# Designing a minibinder for a Meridianimarinicoccus roseus methyltransferase family protein

The target is a methyltransferase family protein from Meridianimarinicoccus roseus.

Target sequence: MNTISAAAPGKPVDSQYHVNIRHDVLHLVDKNPGRVLDVGGGAGATAAYLKAEHGASYAAVADAVALPPIPEIDLYRIGDLEDEAMWASISEDAGPFDTILCLDVLEHLVDPWQAVRRCCDLLSPGGTLIVSVPNARYHKLTFPLFFKGRFTLQDSGILDRTHLRWFVRETAIDLVSQPGLDLESFEGGWYLNRARGIEKLAKAGIAPGFLFLNYFAKCRKVAAAG

Starting binder: MSVYEYFKNMFLKMGKYLKENEDPDNEEALDIIFELVIDYYMDSGKSKEEIIELIKEVVKLAGKDYEKYEKMIDEHFEEYKRRNQ

In silico complex, binder last:
Amino acid sequence: MNTISAAAPGKPVDSQYHVNIRHDVLHLVDKNPGRVLDVGGGAGATAAYLKAEHGASYAAVADAVALPPIPEIDLYRIGDLEDEAMWASISEDAGPFDTILCLDVLEHLVDPWQAVRRCCDLLSPGGTLIVSVPNARYHKLTFPLFFKGRFTLQDSGILDRTHLRWFVRETAIDLVSQPGLDLESFEGGWYLNRARGIEKLAKAGIAPGFLFLNYFAKCRKVAAAG
Amino acid sequence: MSVYEYFKNMFLKMGKYLKENEDPDNEEALDIIFELVIDYYMDSGKSKEEIIELIKEVVKLAGKDYEKYEKMIDEHFEEYKRRNQ
Repeated sequence: MNTISAAAPGKPVDSQYHVNIRHDVLHLVDKNPGRVLDVGGGAGATAAYLKAEHGASYAAVADAVALPPIPEIDLYRIGDLEDEAMWASISEDAGPFDTILCLDVLEHLVDPWQAVRRCCDLLSPGGTLIVSVPNARYHKLTFPLFFKGRFTLQDSGILDRTHLRWFVRETAIDLVSQPGLDLESFEGGWYLNRARGIEKLAKAGIAPGFLFLNYFAKCRKVAAAG
Repeated sequence: MSVYEYFKNMFLKMGKYLKENEDPDNEEALDIIFELVIDYYMDSGKSKEEIIELIKEVVKLAGKDYEKYEKMIDEHFEEYKRRNQ
């Protein structure tokens, strides 16, 4: 789950928002991201970056927790992502969006499938949804589980005790295969500090399911049939 | 095929792949392979001696000398021990 966006311990809050930018997914963002919604985006570091440095015209954040705001964010909506009224208010006040980010948030929801459908409803025609979910097949989870029976829930990472849903490659693809969305790309992610070695081994195809920390899906909203 | 044979074949294939696709990234890839081999086989109950024999085979298939990596491999065993205290 966690990549370059993870905050380093002990850094001041203002400097830490730059380390929370999800650089690992920026290659998936369209050249012109348009109006951006960052679902579960916290303070909104990634959406703020897209507005400041990547040409986004509007940046909104939806999250359950209020954090110190970033000036580039045009709208914060704080509330329960399982609540239909919250999604309706985002639609009324700020929608539609050209880019929606759901990065390491869907695994915390009781109904992530409905959240994906709600994201699709908020997208403009031809807009994109970018999803990141942890990979339950990652070797630091599966080897201790299989051989030692260890599944020790923690306060963060792949075994975060707040994760309610678990995905592998096939079920991550199923998650985003909702009506109105075409899957444009799907790829595995890894820790940036070992990225070149892991990328090489993953491209070989020998053990891709054990090497990926998470999966990234880029989906495109299709026009309704004629 | 047994689970042990599946993983042994996987690690040997990784070694072969590195020899066939040689570039500077191979050193980081070997570091990762050593971690995977040690974590897997220590978790499965194999002895350090058995694990080193497999690592030697992987390193040989990668076209490298085990002696170059001995200190790196030892550090992975120490990291495993710290994580599993």

All structures and binding changes here are computational predictions, not experimental observations.

## 1. E28R, I32V and E35R

In the binder's second helix, E28 hydrogen-bonds to the backbone of target R196 and G197, I32 lies against R194, G197, I198 and L201, and E35 forms salt bridges with K140 and R194. What happens when both acids become arginine and I32 becomes valine?

The mutant is predicted to diminish binding sharply, and no reliable bound arrangement emerges. Placing positive charges opposite a positive patch probably causes repulsion, though the substitutions cannot be judged separately.

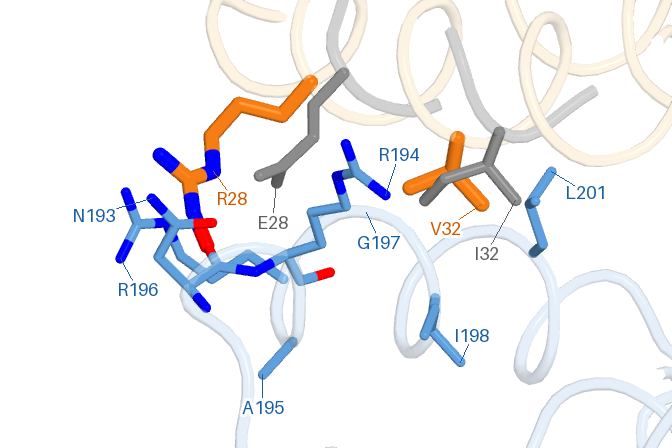
E28R and I32V near target R194, R196, G197 and I198, with old side chains gray, new ones orange and target residues blue. These views use one predicted model apiece and draw its polar contacts as dashes; a bond that most other predictions lack is treated as absent in the text.

## 2. M10N, I32M and Y40W

Binder M10, in the first helix, touches target I206 and A207. I32 sits against R194, G197, I198 and L201, and Y40 meets F143 and F147. How do these three replacements fare?

Together they are computed to be unfavorable. N10 adds a hydrogen bond to the A207 backbone and W40 keeps its aromatic partners, but M32 touches only A195 and I198. Binder E28 also loses its backbone hydrogen bonds to the target, which may outweigh the new one.

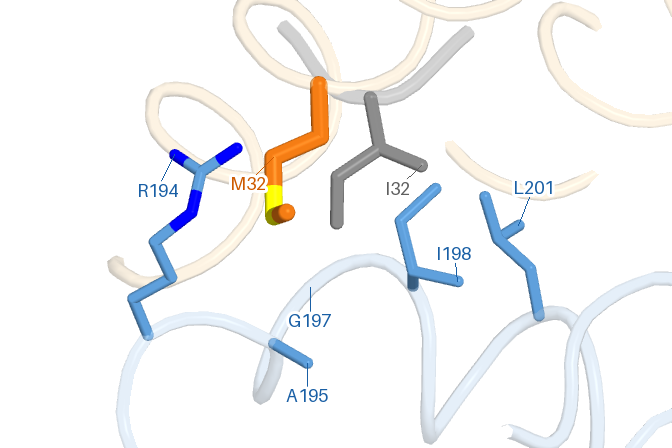
I32M beside target R194, A195, G197, I198 and L201.

## 3. A29Q

Binder A29 rests on target L201. What does a longer, polar side chain do here?

It is expected to hurt considerably. Q29 reaches G197 as well as L201, but binder L18 and N21 lose hold of target K200. The site seems too tight for glutamine, which may push neighboring residues out of place.

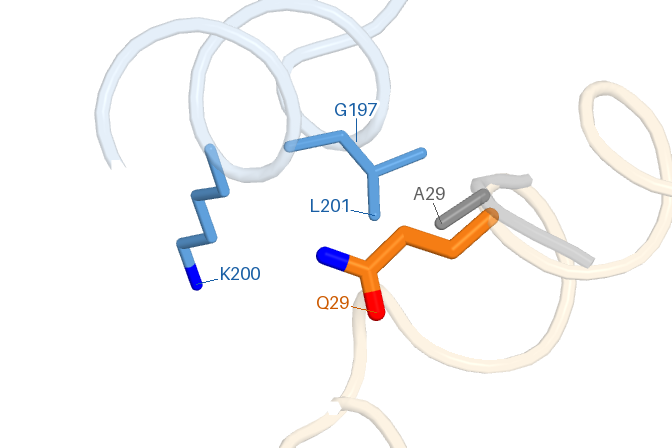
A29Q with target G197, K200 and L201.

## 4. Y4E, I32V and E35D

Binder Y4 has no stable target contact, I32 covers the patch around target I198, and E35 pairs with K140 and R194. What if the first turns acidic and the other two shorten?

This combination is predicted to boost binding and becomes the best design so far. E4 makes no lasting contact, V32 still touches R194, I198 and L201, and D35 keeps both salt bridges. Binder L36 gains contact with target F143. Shorter side chains may let the helix settle closer, but no single substitution can take the credit.

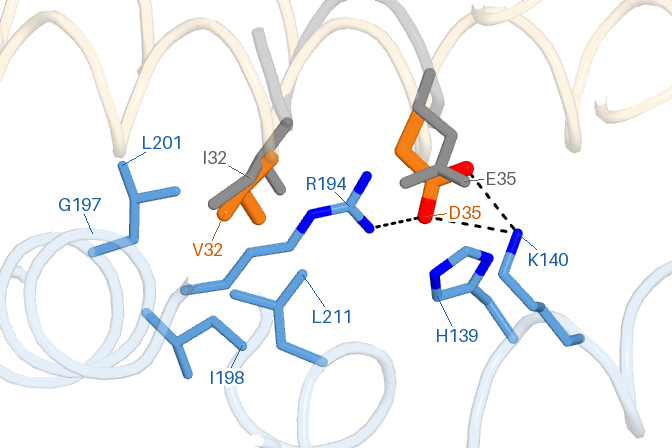
I32V and E35D among target K140, R194, I198 and L201.

## 5. E28D, D35E and K64I

Binder E28 bonds to the backbone of target R196 and G197, D35 bridges K140 and R194, and K64 lies in a loop without lasting target contact. Does it matter which acid is the longer one, and whether the loop carries isoleucine?

The trio is expected to hurt. D28 only grazes R196 and G197, while E35 keeps its salt bridges and I64 stays off the target. Binder D39 loses its salt bridge to K140. The shorter reach at 28 could contribute, but the cause is not isolated.

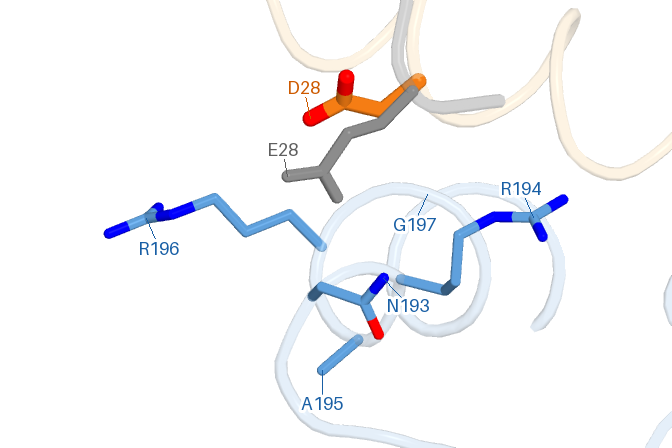
E28D beside target R194, R196 and G197.

## 6. F7W, L18A and I33V

Binder F7 nestles against target F143 and F210, L18 touches K200, and I33 touches L201. What comes of enlarging the first and trimming the others?

The result is computed to be strongly unfavorable. W7 adds contact with A207 and V33 retains L201, but A18 no longer holds K200, and binder N21 loses its hydrogen bond to that lysine. Weaker support around K200 is one plausible cause.

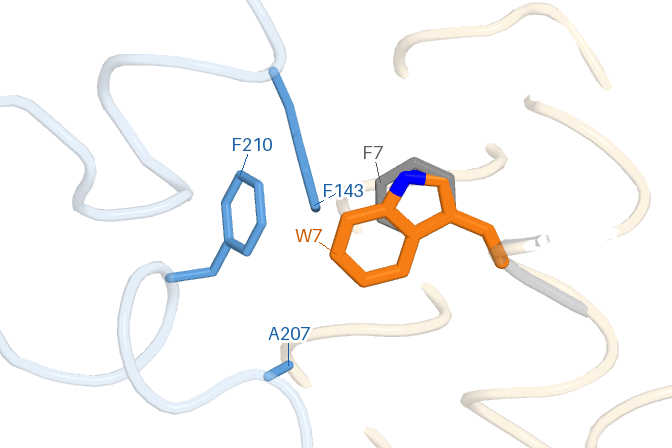
F7W with target F143, A207 and F210.

## 7. D39T

Binder D39 hydrogen-bonds to target H139 and forms a salt bridge with K140. How does neutral threonine compare?

Threonine is predicted to diminish binding. It touches H139 and F143 but makes neither polar interaction, suggesting that packing alone cannot replace the carboxylate.

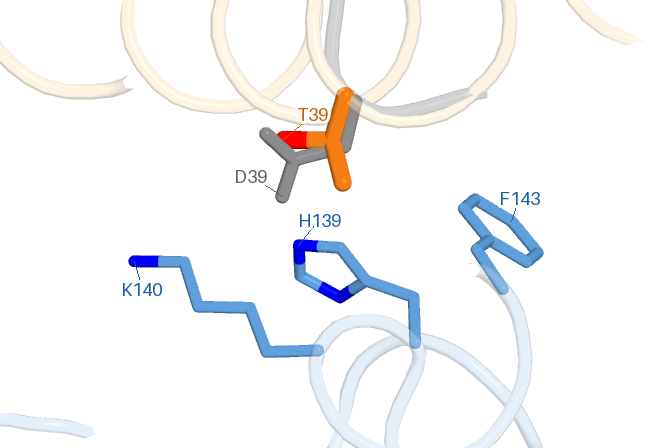
D39T facing target H139, K140 and F143.

## 8. D35E

Binder D35 pairs with target K140 and R194. What does restoring glutamate do on its own?

Predicted binding is essentially unchanged, and D35 stays. E35 keeps both salt bridges and touches H139, while binder D39 loses its bridge to K140. Either acid seems to serve, so the gain in mutant 4 probably owes more to its other substitutions.

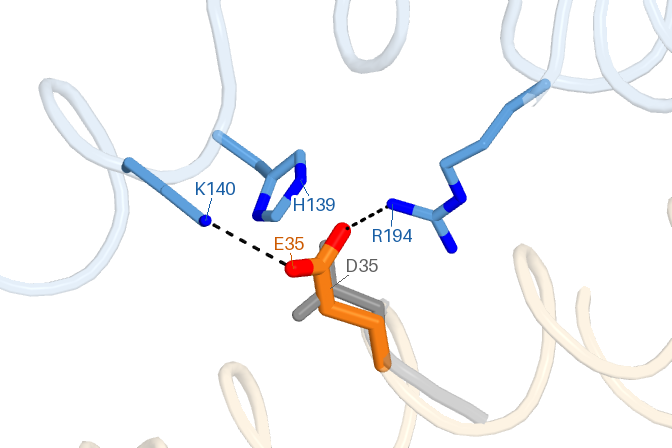
D35E with target H139, K140 and R194.

## 9. D31S, Y80R and N84M

Binder D31 forms a salt bridge with target R194. In the fourth helix, Y80 hydrogen-bonds to K148, and N84 brushes K148 and R150. What follows from replacing all three?

The mutant is computed to be unfavorable. S31 and M84 hardly reach R194 and R150, respectively, and R80 puts a positive charge near K148. A poorer charge match with these basic target residues is the likely explanation.

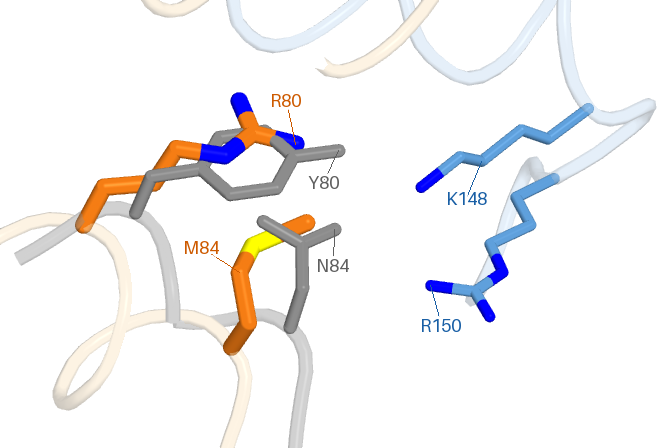
Y80R and N84M near target K148 and R150.

## 10. D43N

Binder D43 lies against target F143, P144 and F147 and forms a salt bridge with K148. What happens when its charge is removed?

The substitution is expected to help, and this mutant is now the best design so far. N43 keeps the three nonpolar partners but gives up the salt bridge. Binder D39 trades its bridge to K140 for contact with F143. A neutral amide probably pays less than a carboxylate for shedding water against this greasy surface.

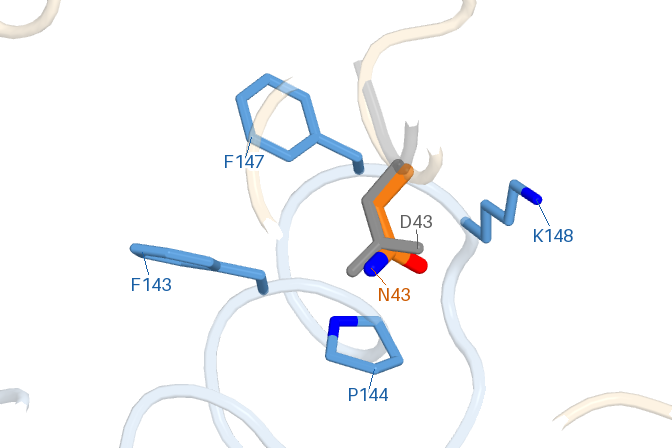
D43N against target F143, P144, F147 and K148.

## 11. N26W

Near the start of the second helix, binder N26 hydrogen-bonds to target K200. How does a large aromatic side chain fare there?

A steep loss of binding is predicted. W26 lies against K200 and A204, but the hydrogen bond disappears, as do the contacts of binder L18 and N21 with K200. The bulky ring likely disrupts the pocket that holds this lysine.

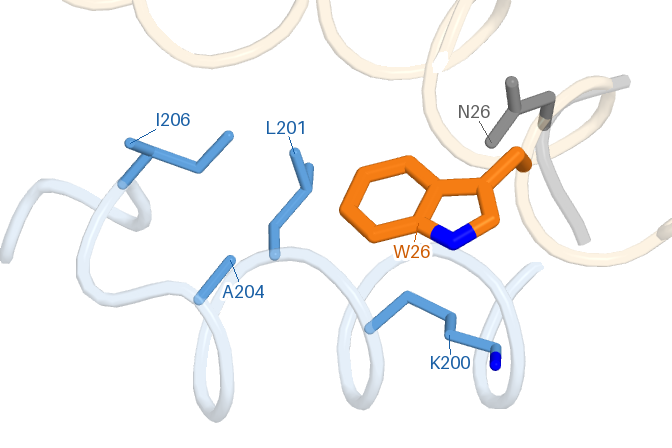
N26W near target K200, L201, A204 and I206.

## 12. M14Y

Binder M14, in the first helix, touches target L201 and I206. What does tyrosine do in its place?

Tyrosine is computed to be favorable and is carried forward in the best design so far. Y14 keeps both contacts and adds a hydrogen bond to the I206 backbone. Its ring appears to suit the nonpolar surface while its hydroxyl can satisfy a polar backbone group.

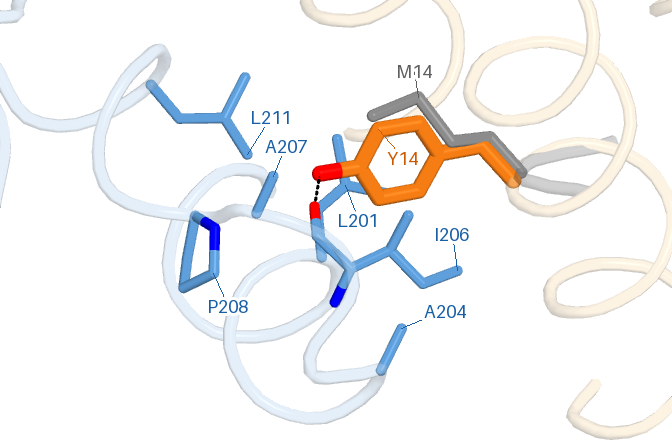
M14Y beside target L201, I206 and A207.

## 13. I33W

Binder I33 also leans on target L201. What is the effect of tryptophan here?

It is expected to hurt. W33 still touches L201, but binder Y14 loses its hydrogen bond to I206, and L18 and N21 let go of target K200. The extra bulk may displace the first helix.

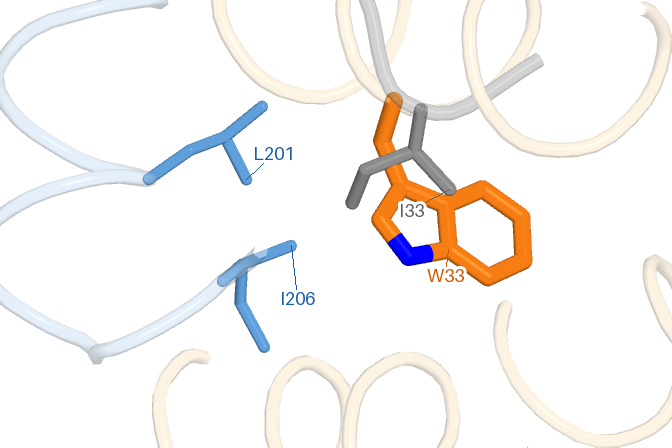
I33W with target L201 and I206.

## 14. D35E, N43D and S44D

Binder D35 pairs with target K140 and R194, N43 covers F143, P144 and F147, and S44 touches F147. What if the first acid lengthens and the other two residues turn acidic?

The mutant is predicted to diminish binding greatly. E35 keeps its salt bridges and D43 regains one with K148, but D44 sits against F147 and binder D39 loses H139. Given mutants 8 and 10, the likeliest problem is negative charge on the aromatic patch.

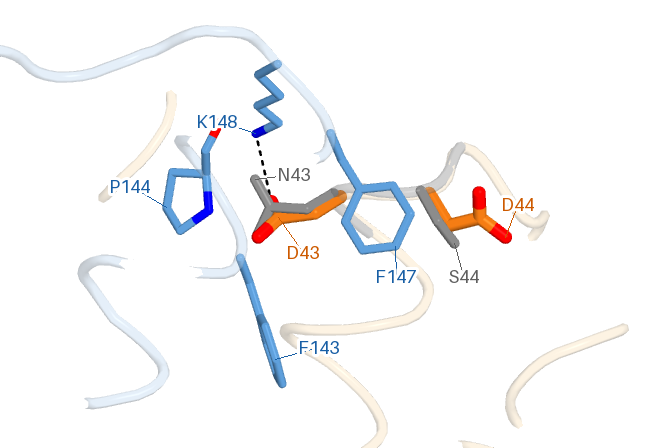
N43D and S44D facing target F143, P144, F147 and K148.

## 15. Y14F, A29V and V32D

Binder Y14 bonds to the backbone of target I206, A29 touches L201, and V32 covers R194, G197, I198 and L201. What comes of removing the hydroxyl, enlarging the alanine and adding an acid?

These substitutions are computed to be highly unfavorable. F14 lacks the hydrogen bond, V29 meets G197 instead of L201, and D32 retains only I198. Binder L18 and N21 again lose K200. Crowding at 29 and a charge against nonpolar I198 could both contribute.

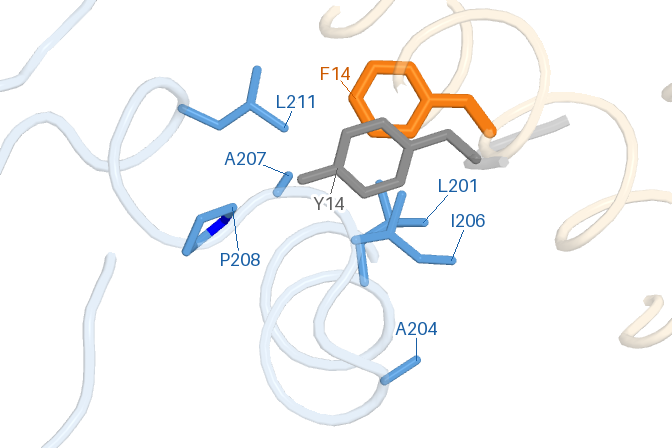
Y14F beside target L201, I206 and A207.

## 16. M10I, E28D and D35E

Binder M10 touches target I206 and F210, E28 bonds to the backbone of R196 and G197, and D35 bridges K140 and R194. How do three conservative substitutions add up?

They are computed to be roughly neutral and are not kept. I10 touches I206 and A207, D28 loses the backbone bonds, and E35 keeps its bridges while touching H139. The same acid exchange appears in mutant 5, so it is not always costly. The contacts do not explain the difference.

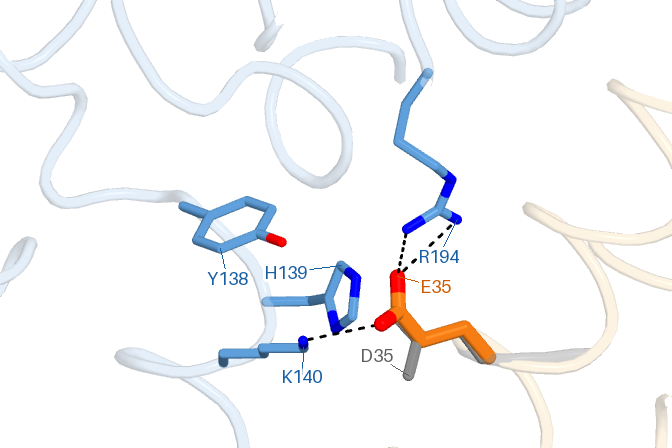
D35E among target Y138, H139, K140 and R194.

## 17. R83Y

Binder R83, in the fourth helix, lies against the similarly charged target K140. What does uncharged tyrosine change?

It is expected to make little difference, so R83 remains. Y83 has no persistent target contact. Any relief from repulsion may be offset by lost packing, or both may be minor.

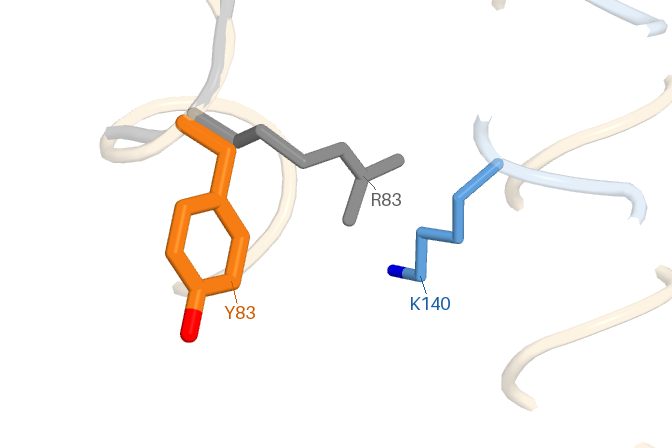
R83Y near target K140.

## 18. L18F, E22K and D39F

Binder L18 touches target K200, loop residue E22 grazes it, and D39 hydrogen-bonds to H139 while touching K140 and F143. What do two phenylalanines and a charge reversal bring?

They are expected to hurt badly. F18 shifts to L201, K22 makes no lasting contact, and binder Y17 and N21 lose K200. F39 extends to P144 but cannot hydrogen-bond to H139. Lost polar anchoring at both sites probably outweighs the added packing.

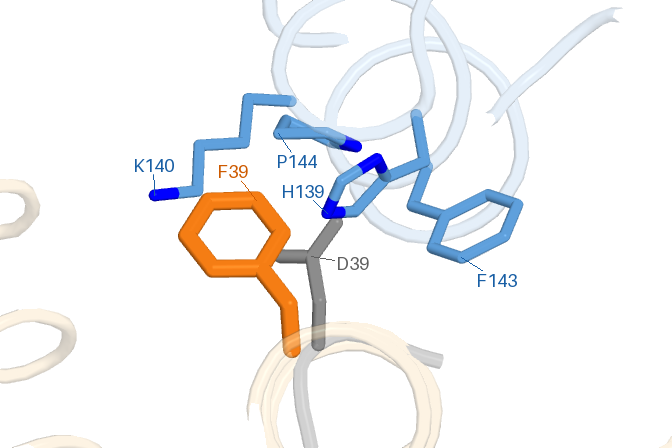
D39F with target H139, K140, F143 and P144.

## The final design

The best design overall is mutant 12, which carries Y4E, M14Y, I32V, E35D and D43N. It is predicted to bind far better than the starting binder, and its interface is modelled with confidence.

Final binder: MSVEEYFKNMFLKYGKYLKENEDPDNEEALDVIFDLVIDYYMNSGKSKEEIIELIKEVVKLAGKDYEKYEKMIDEHFEEYKRRNQ

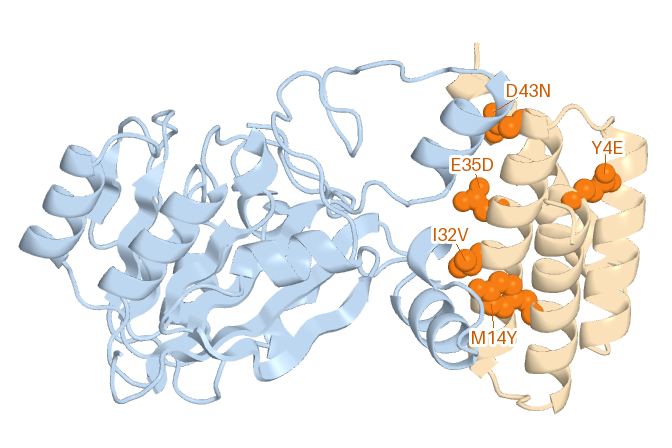
The whole final complex, with the target pale blue, the binder pale orange and side chains that differ from the start as orange spheres.

## What this target wants from a binder

The predictions favor nonpolar packing bordered by well-placed polar groups. Binder F7, M10, L36 and Y40 cover the target's hydrophobic surface around F143, F147, I206 and F210. Neutral asparagine at 43 is preferred over aspartate despite the lost salt bridge, and tyrosine at 14 combines packing with a backbone hydrogen bond.

Near target I198 and L201, the favored design has compact nonpolar side chains: A29, V32 and I33. Target K200 is held by binder Y17, L18, N21, D23 and N26, and disturbing that group repeatedly accompanies weaker predicted binding.

Acids at binder 28, 31 and 35 complement the region around target K140, R194 and R196, with either acid acceptable at 35. Aspartate at 39 supplies a hydrogen bond to target H139.

The predictions argue against extra bulk at binder 26, 29 and 33 and against losing the carboxylate at 39. Less directly, the combined mutants warn against positive charge at 28, 35 and 80 and acids at 32 and 44.